The target is a DinB-like domain-containing protein from Deinococcus.

Target sequence: MTPRISELCALLQEANFDPWESVSSVLHLTGPRAERLKAHILETKQNDWKLIGSVVQVPLPPADLASMLEYELQVLRNLEDSSLDLPLQYCDREMTVAGMIRLSARHSVWHAGQMALKHLD

Starting nanobody, numbered sequentially along the chain: QVQLQESGGGLVQSGGSLRLSCAASRNISDFSAMGWYRQAPGNQRELVASIFRDGSTLYVDSVKGRFTISRDIAENTVYLQMNSLNPEDTAVYYCKGDLIENRRYLEYWGKGTQVTVSS

This is the structural model for those sequences.
Amino acid sequence: MTPRISELCALLQEANFDPWESVSSVLHLTGPRAERLKAHILETKQNDWKLIGSVVQVPLPPADLASMLEYELQVLRNLEDSSLDLPLQYCDREMTVAGMIRLSARHSVWHAGQMALKHLD
Amino acid sequence: QVQLQESGGGLVQSGGSLRLSCAASRNISDFSAMGWYRQAPGNQRELVASIFRDGSTLYVDSVKGRFTISRDIAENTVYLQMNSLNPEDTAVYYCKGDLIENRRYLEYWGKGTQVTVSS
Repeated sequence: MTPRISELCALLQEANFDPWESVSSVLHLTGPRAERLKAHILETKQNDWKLIGSVVQVPLPPADLASMLEYELQVLRNLEDSSLDLPLQYCDREMTVAGMIRLSARHSVWHAGQMALKHLD
Repeated sequence: QVQLQESGGGLVQSGGSLRLSCAASRNISDFSAMGWYRQAPGNQRELVASIFRDGSTLYVDSVKGRFTISRDIAENTVYLQMNSLNPEDTAVYYCKGDLIENRRYLEYWGKGTQVTVSS
């Protein structure tokens, strides 16, 4: 595993599975709002990895959020380092595969925060 | 050109077991990932399990603890051991190989094998 792959894996491990402020830390939350936000996180990650899949050959993303969190780590661990630099078109901007992975992680944690805050109220 | 051939499907009673095989026409250690997918009538083809070049595995939640993906590099074959089968596992099962060759990303699919689980 190269240093760049290892660093991104550490980022995803924290975003997806850290005991605090991760996506997994809010998977237990229920109710209509929590389920909508979990579905949104899943759909966004599925779309992100389908976009990555347009330039890197990877397994199709799974249909449930818990499996999706594991999928991201396993796929990333097995990417060639040079794949991280491949360009993607996201909206009207070009970014790299590495950039898309970082964005997907940040975006999902932001929504996990929305879920955690609402639950406290 | 890579060819993948599934075998081992069939009809089995609920609670039963089947072992699927996927024979490849080239060295399976060349693939970045190999895996099993399934498609039930009216549904999209879905990931079931993958095995990566480094030997690590991934399972979807619905099959964890019941299914095991494995490979035999000497026989160029990937397996899916399916235990504790239930009717919801009924589908056509496909083998997929993901390959990187000459800076190209290639995918190969088998033709599929039917698995039917009766109650």

All structures and binding effects described here are computed predictions, and none has been tested in the lab.

## Variant 1: D98K

D98K ranked worse than the starting design, which remained the incumbent. In the binder's CDR3 loop, D98 had rested against target Q57 and hydrogen-bonded to it. Lysine is longer and cannot accept a hydrogen bond when charged, which may explain why the variant could not be placed reliably on the target.

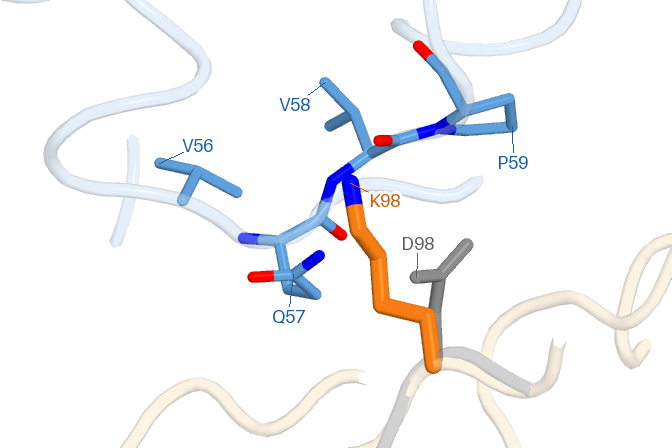
D98K overlaid on the earlier pose near target Q57 and P59, with the old side chain gray, the new one orange and target residues blue. Dashes in these pictures mark polar contacts in a single prediction; a bond that most other predictions lack is treated as absent in the text.

## Variant 2: D54Y

Predicted binding was reduced by D54Y in CDR2. The aspartate had only grazed target N78, so lost contacts hardly explain why the tyrosine variant had no dependable binding geometry.

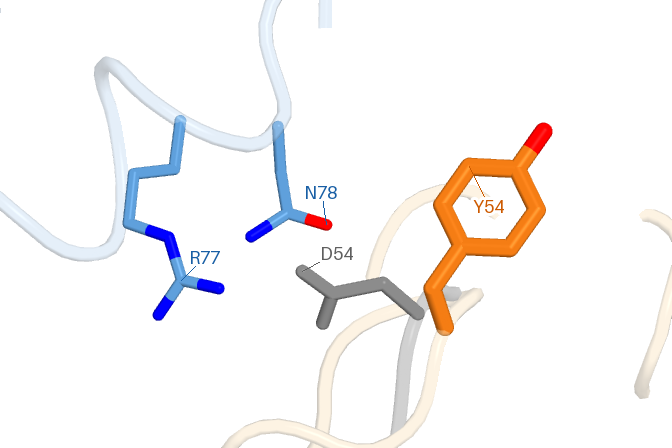
D54Y overlaid on the earlier pose beside target R77 and N78.

## Variant 3: L99I

L99I gave a predicted loss. This CDR3 leucine had no consistent contact with the target, yet moving its branch point closer to the backbone left the complex uncertain. The contacts offer no explanation.

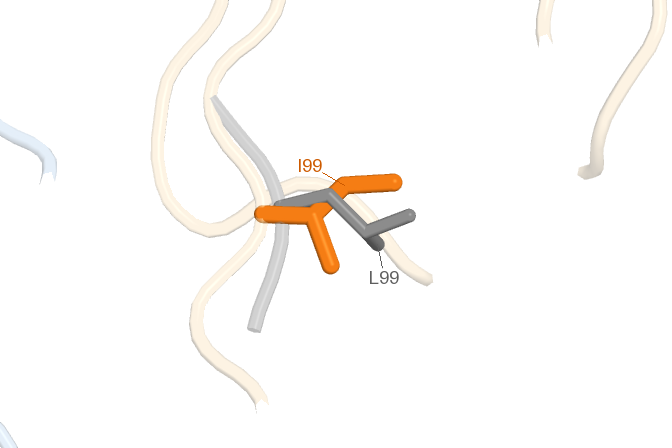
L99I overlaid on the earlier pose, with no target residue close enough to draw.

## Variant 4: S32V+S50D+Y105N

S32V+S50D+Y105N ranked worse. Binder S32 and S50 had only brushed target Q57 and P59, respectively, but binder Y105 had lain against target V55, V56, Q57 and L86 and hydrogen-bonded to S83. Asparagine cannot cover that largely hydrophobic patch as a ring does. This could account for the variant's uncertain placement, though the substitutions were not separated.

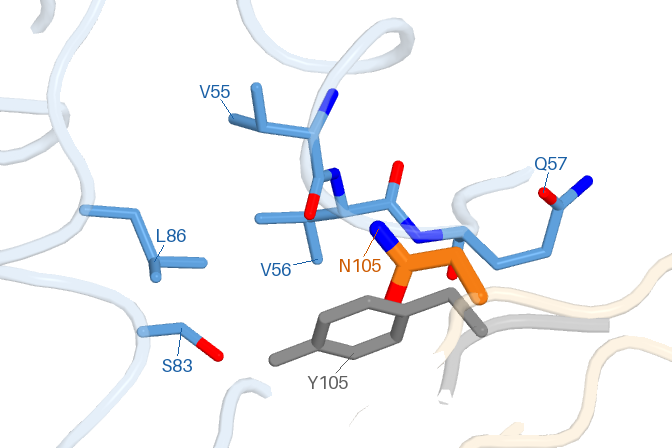
Y105N overlaid on the earlier pose among target V55, V56, Q57, S83 and L86.

## Variant 5: D54I

Predicted affinity decreased with D54I. The aspartate's marginal contact with target N78 again gave way to an unresolved complex. Since both tyrosine and isoleucine lost here, the position may prefer a small or acidic side chain.

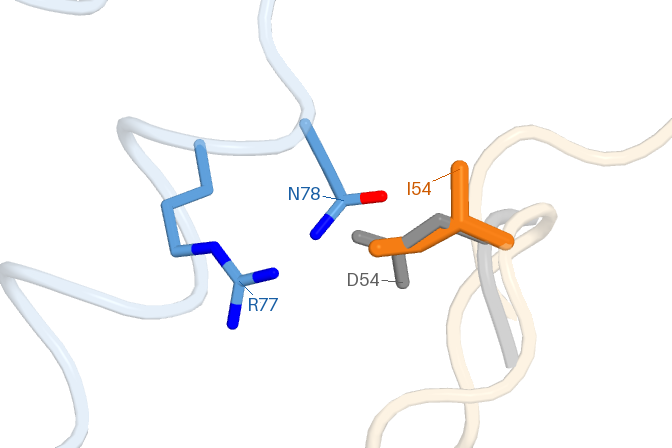
D54I overlaid on the earlier pose beside target R77 and N78.

## Variant 6: D98A+I100A+E107D

D98A+I100A+E107D, all in CDR3, produced a predicted loss. Binder D98 and E107 had both hydrogen-bonded to target Q57, while binder I100 skimmed target E80. No reliable complex emerged, perhaps because removing one carboxylate and shortening the other's reach left target Q57 poorly held.

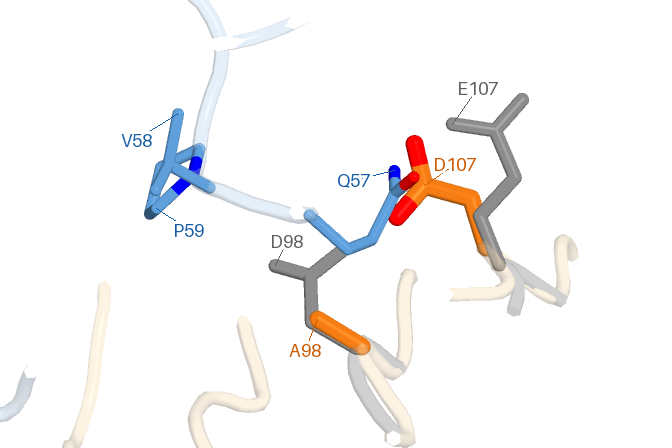
D98A and E107D overlaid on the earlier pose near target Q57, V58 and P59.

## Variant 7: R103G

R103G ranked better and became the incumbent. Neither residue at this CDR3 position touched the target consistently, and elsewhere binder L58 lost its contact with target Q74, so the contacts do not explain the gain. Glycine may have allowed a more comfortable turn in the loop.

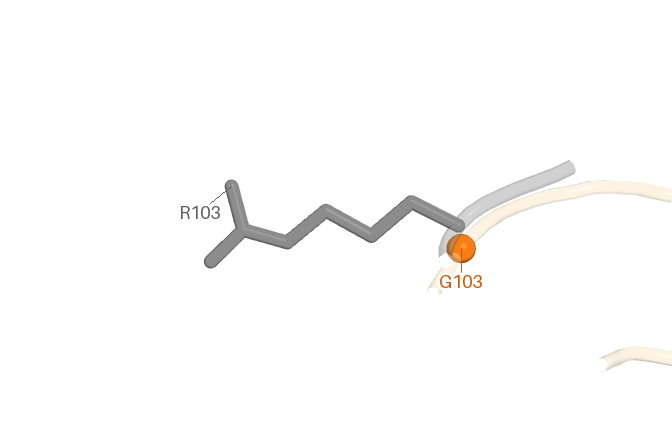
R103G, with no target residue close enough to draw.

## Variant 8: D54T+L58I+Y105A

Against the new incumbent, D54T+L58I+Y105A ranked far worse. In that incumbent, binder D54 formed a salt bridge with target R77, binder L58 met target E70 and Y71, and binder Y105 covered the patch around target V55. The variant lacked a convincing fit. Losing the charge and the ring were both plausible costs, but neither was isolated.

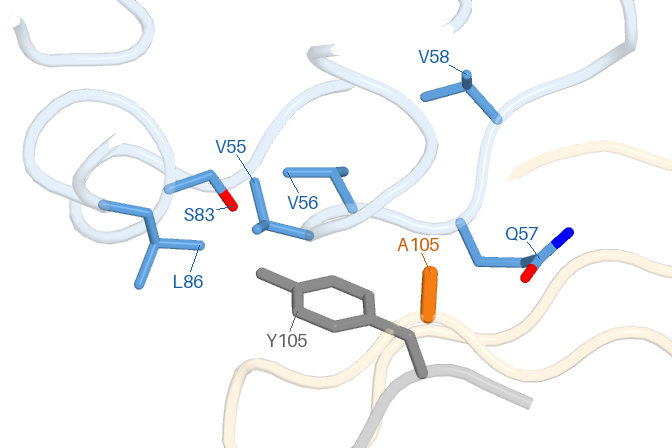
Y105A overlaid on the earlier pose near target V55, V56, Q57, S83 and L86.

## Variant 9: L58F+L99R+L106E

L58F+L99R+L106E reduced predicted binding. Binder L58 had leaned on target E70 and Y71, whereas binder L99 had no regular partner and L106 only grazed target Q57. With the variant's placement uncertain, the effect of the ring could not be separated from that of the new CDR3 charges.

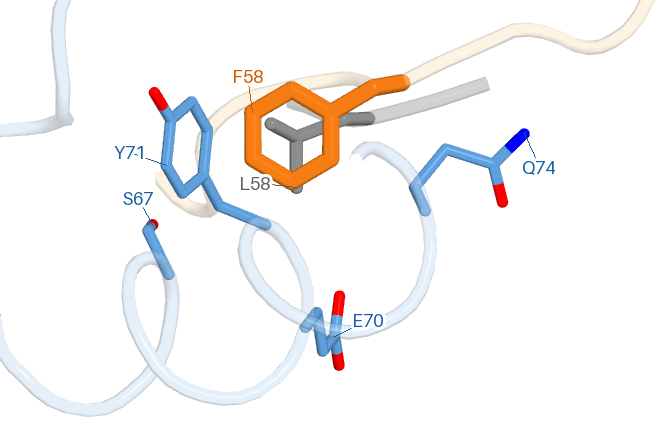
L58F beside target S67, E70, Y71 and Q74.

## Variant 10: K96Q

K96Q brought a large predicted loss. This CDR3 lysine had hydrogen-bonded to the backbone of target V58 in the starting design, but only skirted target residues 57–60 in the incumbent. Glutamine yielded no trustworthy complex. The positive charge may have mattered, since such light contacts do not explain the size of the loss.

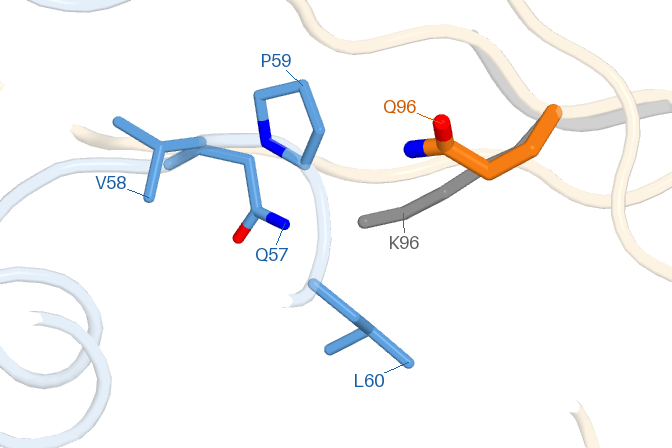
K96Q overlaid on the earlier pose along target Q57, V58, P59 and L60.

## Variant 11: E107L

Predicted affinity decreased sharply with E107L. The binder's glutamate had sat against target Q57 and hydrogen-bonded to it. A leucine side chain cannot make that bond, a plausible reason why the variant found no well-defined position.

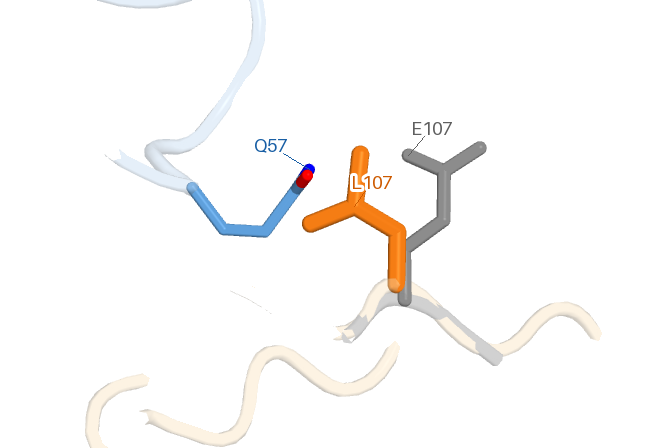
E107L overlaid on the earlier pose beside target Q57.

## Variant 12: A33V+L58F+E101Y

A33V+L58F+E101Y ranked far better and became the incumbent, retaining R103G. In CDR1, A33 had scarcely reached target P59, whereas valine pressed against both V58 and P59. In CDR2, F58 kept leucine's contacts with target E70 and Y71 and extended along the helix to S67 and Q74. Binder position 101 had no lasting contact before or after.

Elsewhere, binder L47 gained contacts with target P59 and Y71, and binder S50 with target P59. Binder D61 lost some contact with target D64 and S67, and binder Y105 lost its hydrogen bond to target S83. Fuller hydrophobic packing probably outweighed these losses, but no single substitution can take the credit, and L58F had also been part of a losing combination.

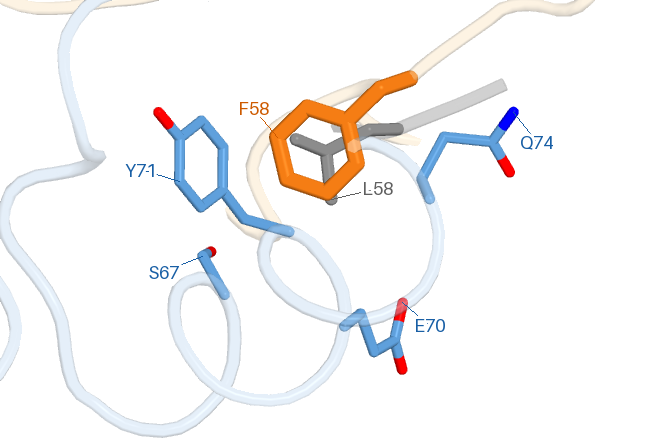
L58F among target S67, E70, Y71 and Q74.

## Variant 13: S32V

S32V left predicted binding essentially unchanged and was not kept. The CDR1 serine's hydrogen bond to target Q57 was replaced by valine's nonpolar contact with the same residue, apparently an even trade.

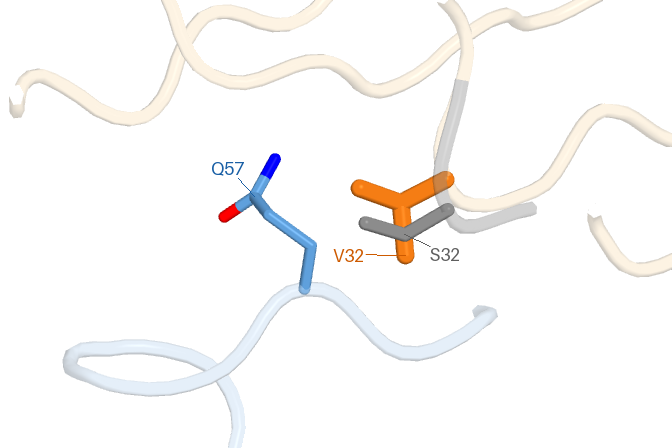
S32V beside target Q57.

## Variant 14: R53Y

R53Y ranked far worse. This CDR2 arginine had formed a salt bridge with target E80 in the starting design, but had no persistent partner in the incumbent. Its contacts there do not explain why the tyrosine variant could not be placed with confidence.

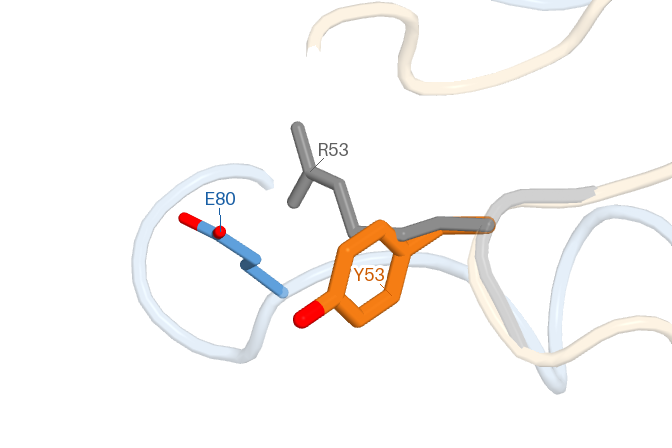
R53Y overlaid on the earlier pose near target E80.

## Variant 15: S32V+L99R+R104K

S32V+L99R+R104K ranked about level with the incumbent, which stayed. Binder position 32 again exchanged a hydrogen bond for packing against target Q57. In CDR3, position 99 only brushed that glutamine as either residue, and position 104 remained unengaged, which may explain their tolerance.

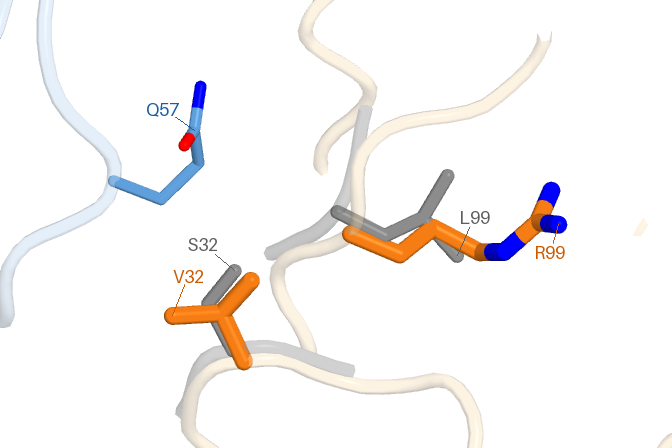
S32V and L99R near target Q57.

## Variant 16: D30K+S32V+L99R

Predicted affinity held about steady with D30K+S32V+L99R, and the incumbent was retained. Binder V32 and R99 met target Q57 as in the previous variant. Reversing the charge at CDR1 position 30 appeared harmless, probably because neither side chain made sustained target contact.

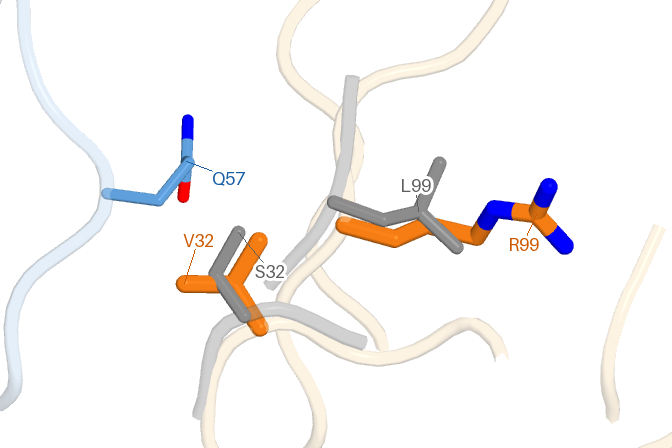
S32V and L99R beside target Q57.

## Variant 17: S56G

S56G greatly reduced predicted binding. The CDR2 serine had hydrogen-bonded to Q74 and N78 on the target helix, while glycine only grazed Q74. Binder T57 gained a backbone hydrogen bond to target Q74, but this apparently could not make up for the missing hydroxyl.

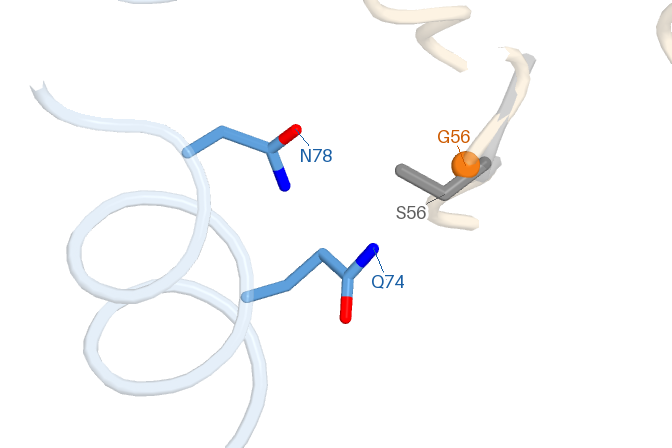
S56G beside target Q74 and N78.

## Variant 18: F52Y+D54T+F58H

A large predicted loss followed F52Y+D54T+F58H. Binder F52 had spanned target P59, Q74, V75 and N78, binder F58 had lain along the same helix, and binder D54 had skimmed target N78. The variant had no clear binding mode. Making both rings more polar may have spoiled their fit, although D54T could also have contributed.

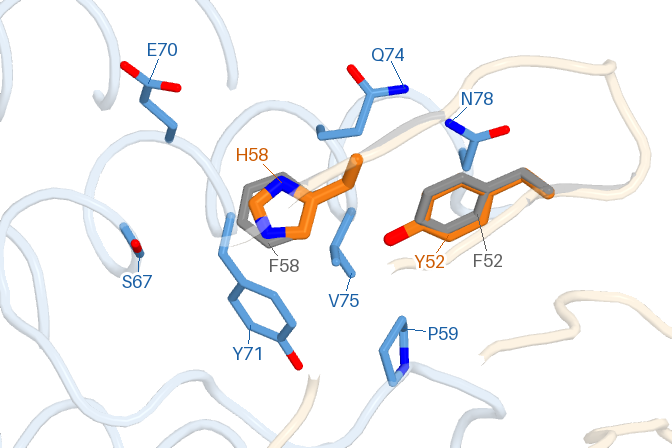
F52Y and F58H overlaid on the earlier pose near target P59, E70, Y71, Q74, V75 and N78.

## Variant 19: S32Y+V33F+Y105L

S32Y+V33F+Y105L ranked far worse. Binder S32 and Y105 had both engaged target Q57, and binder V33 had fitted against target V58 and P59. No dependable complex was predicted. The new CDR1 rings may have crowded the target loop, though replacing binder Y105 is another possible cause.

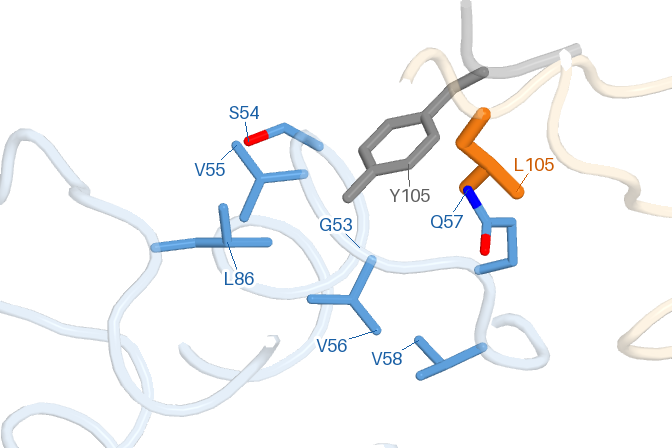
Y105L overlaid on the earlier pose near target residues G53 through V58 and L86.

## What the predictions favor

The best design was variant 12, which carried A33V+L58F+E101Y+R103G and ranked far better than the start, with a confidently predicted interface.

Final sequence: QVQLQESGGGLVQSGGSLRLSCAASRNISDFSVMGWYRQAPGNQRELVASIFRDGSTFYVDSVKGRFTISRDIAENTVYLQMNSLNPEDTAVYYCKGDLIYNGRYLEYWGKGTQVTVSS

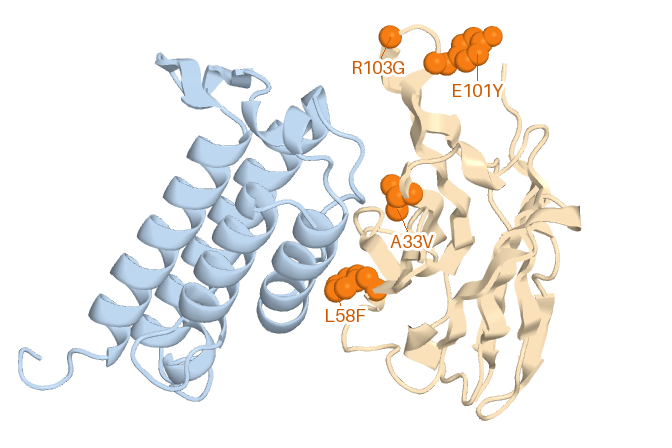
The final complex, with the target pale blue, the binder pale orange and side chains that differ from the start as orange spheres.

The predictions favor hydrophobic coverage of the target loop around P59 and the adjacent helix from S67 to N78. The best binder supplied it with phenylalanines at 52 and 58 and a compact valine at 33, supported by framework L47, Y37 and W109.

They also favor polar partners around that core. The clearest case was binder S56, bonding to target Q74 and N78. Binder Y37 bonded to the backbone of target L60, and binder K64 paired with target E70. Target Q57 was surrounded by binder S32, D98, I100 and Y105, with valine serving about as well at 32.

The models argue against bulky hydrophobic residues at binder position 54, a positive charge at 98 and glycine at 56. Combinations that removed the binder's Y105 ring, made its phenylalanines more polar or put large rings in CDR1 also lost. Finally, they favor keeping binder R53, K96 and E107: none was prominent in the final interface, yet the one substitution tried alone at each brought a large predicted loss.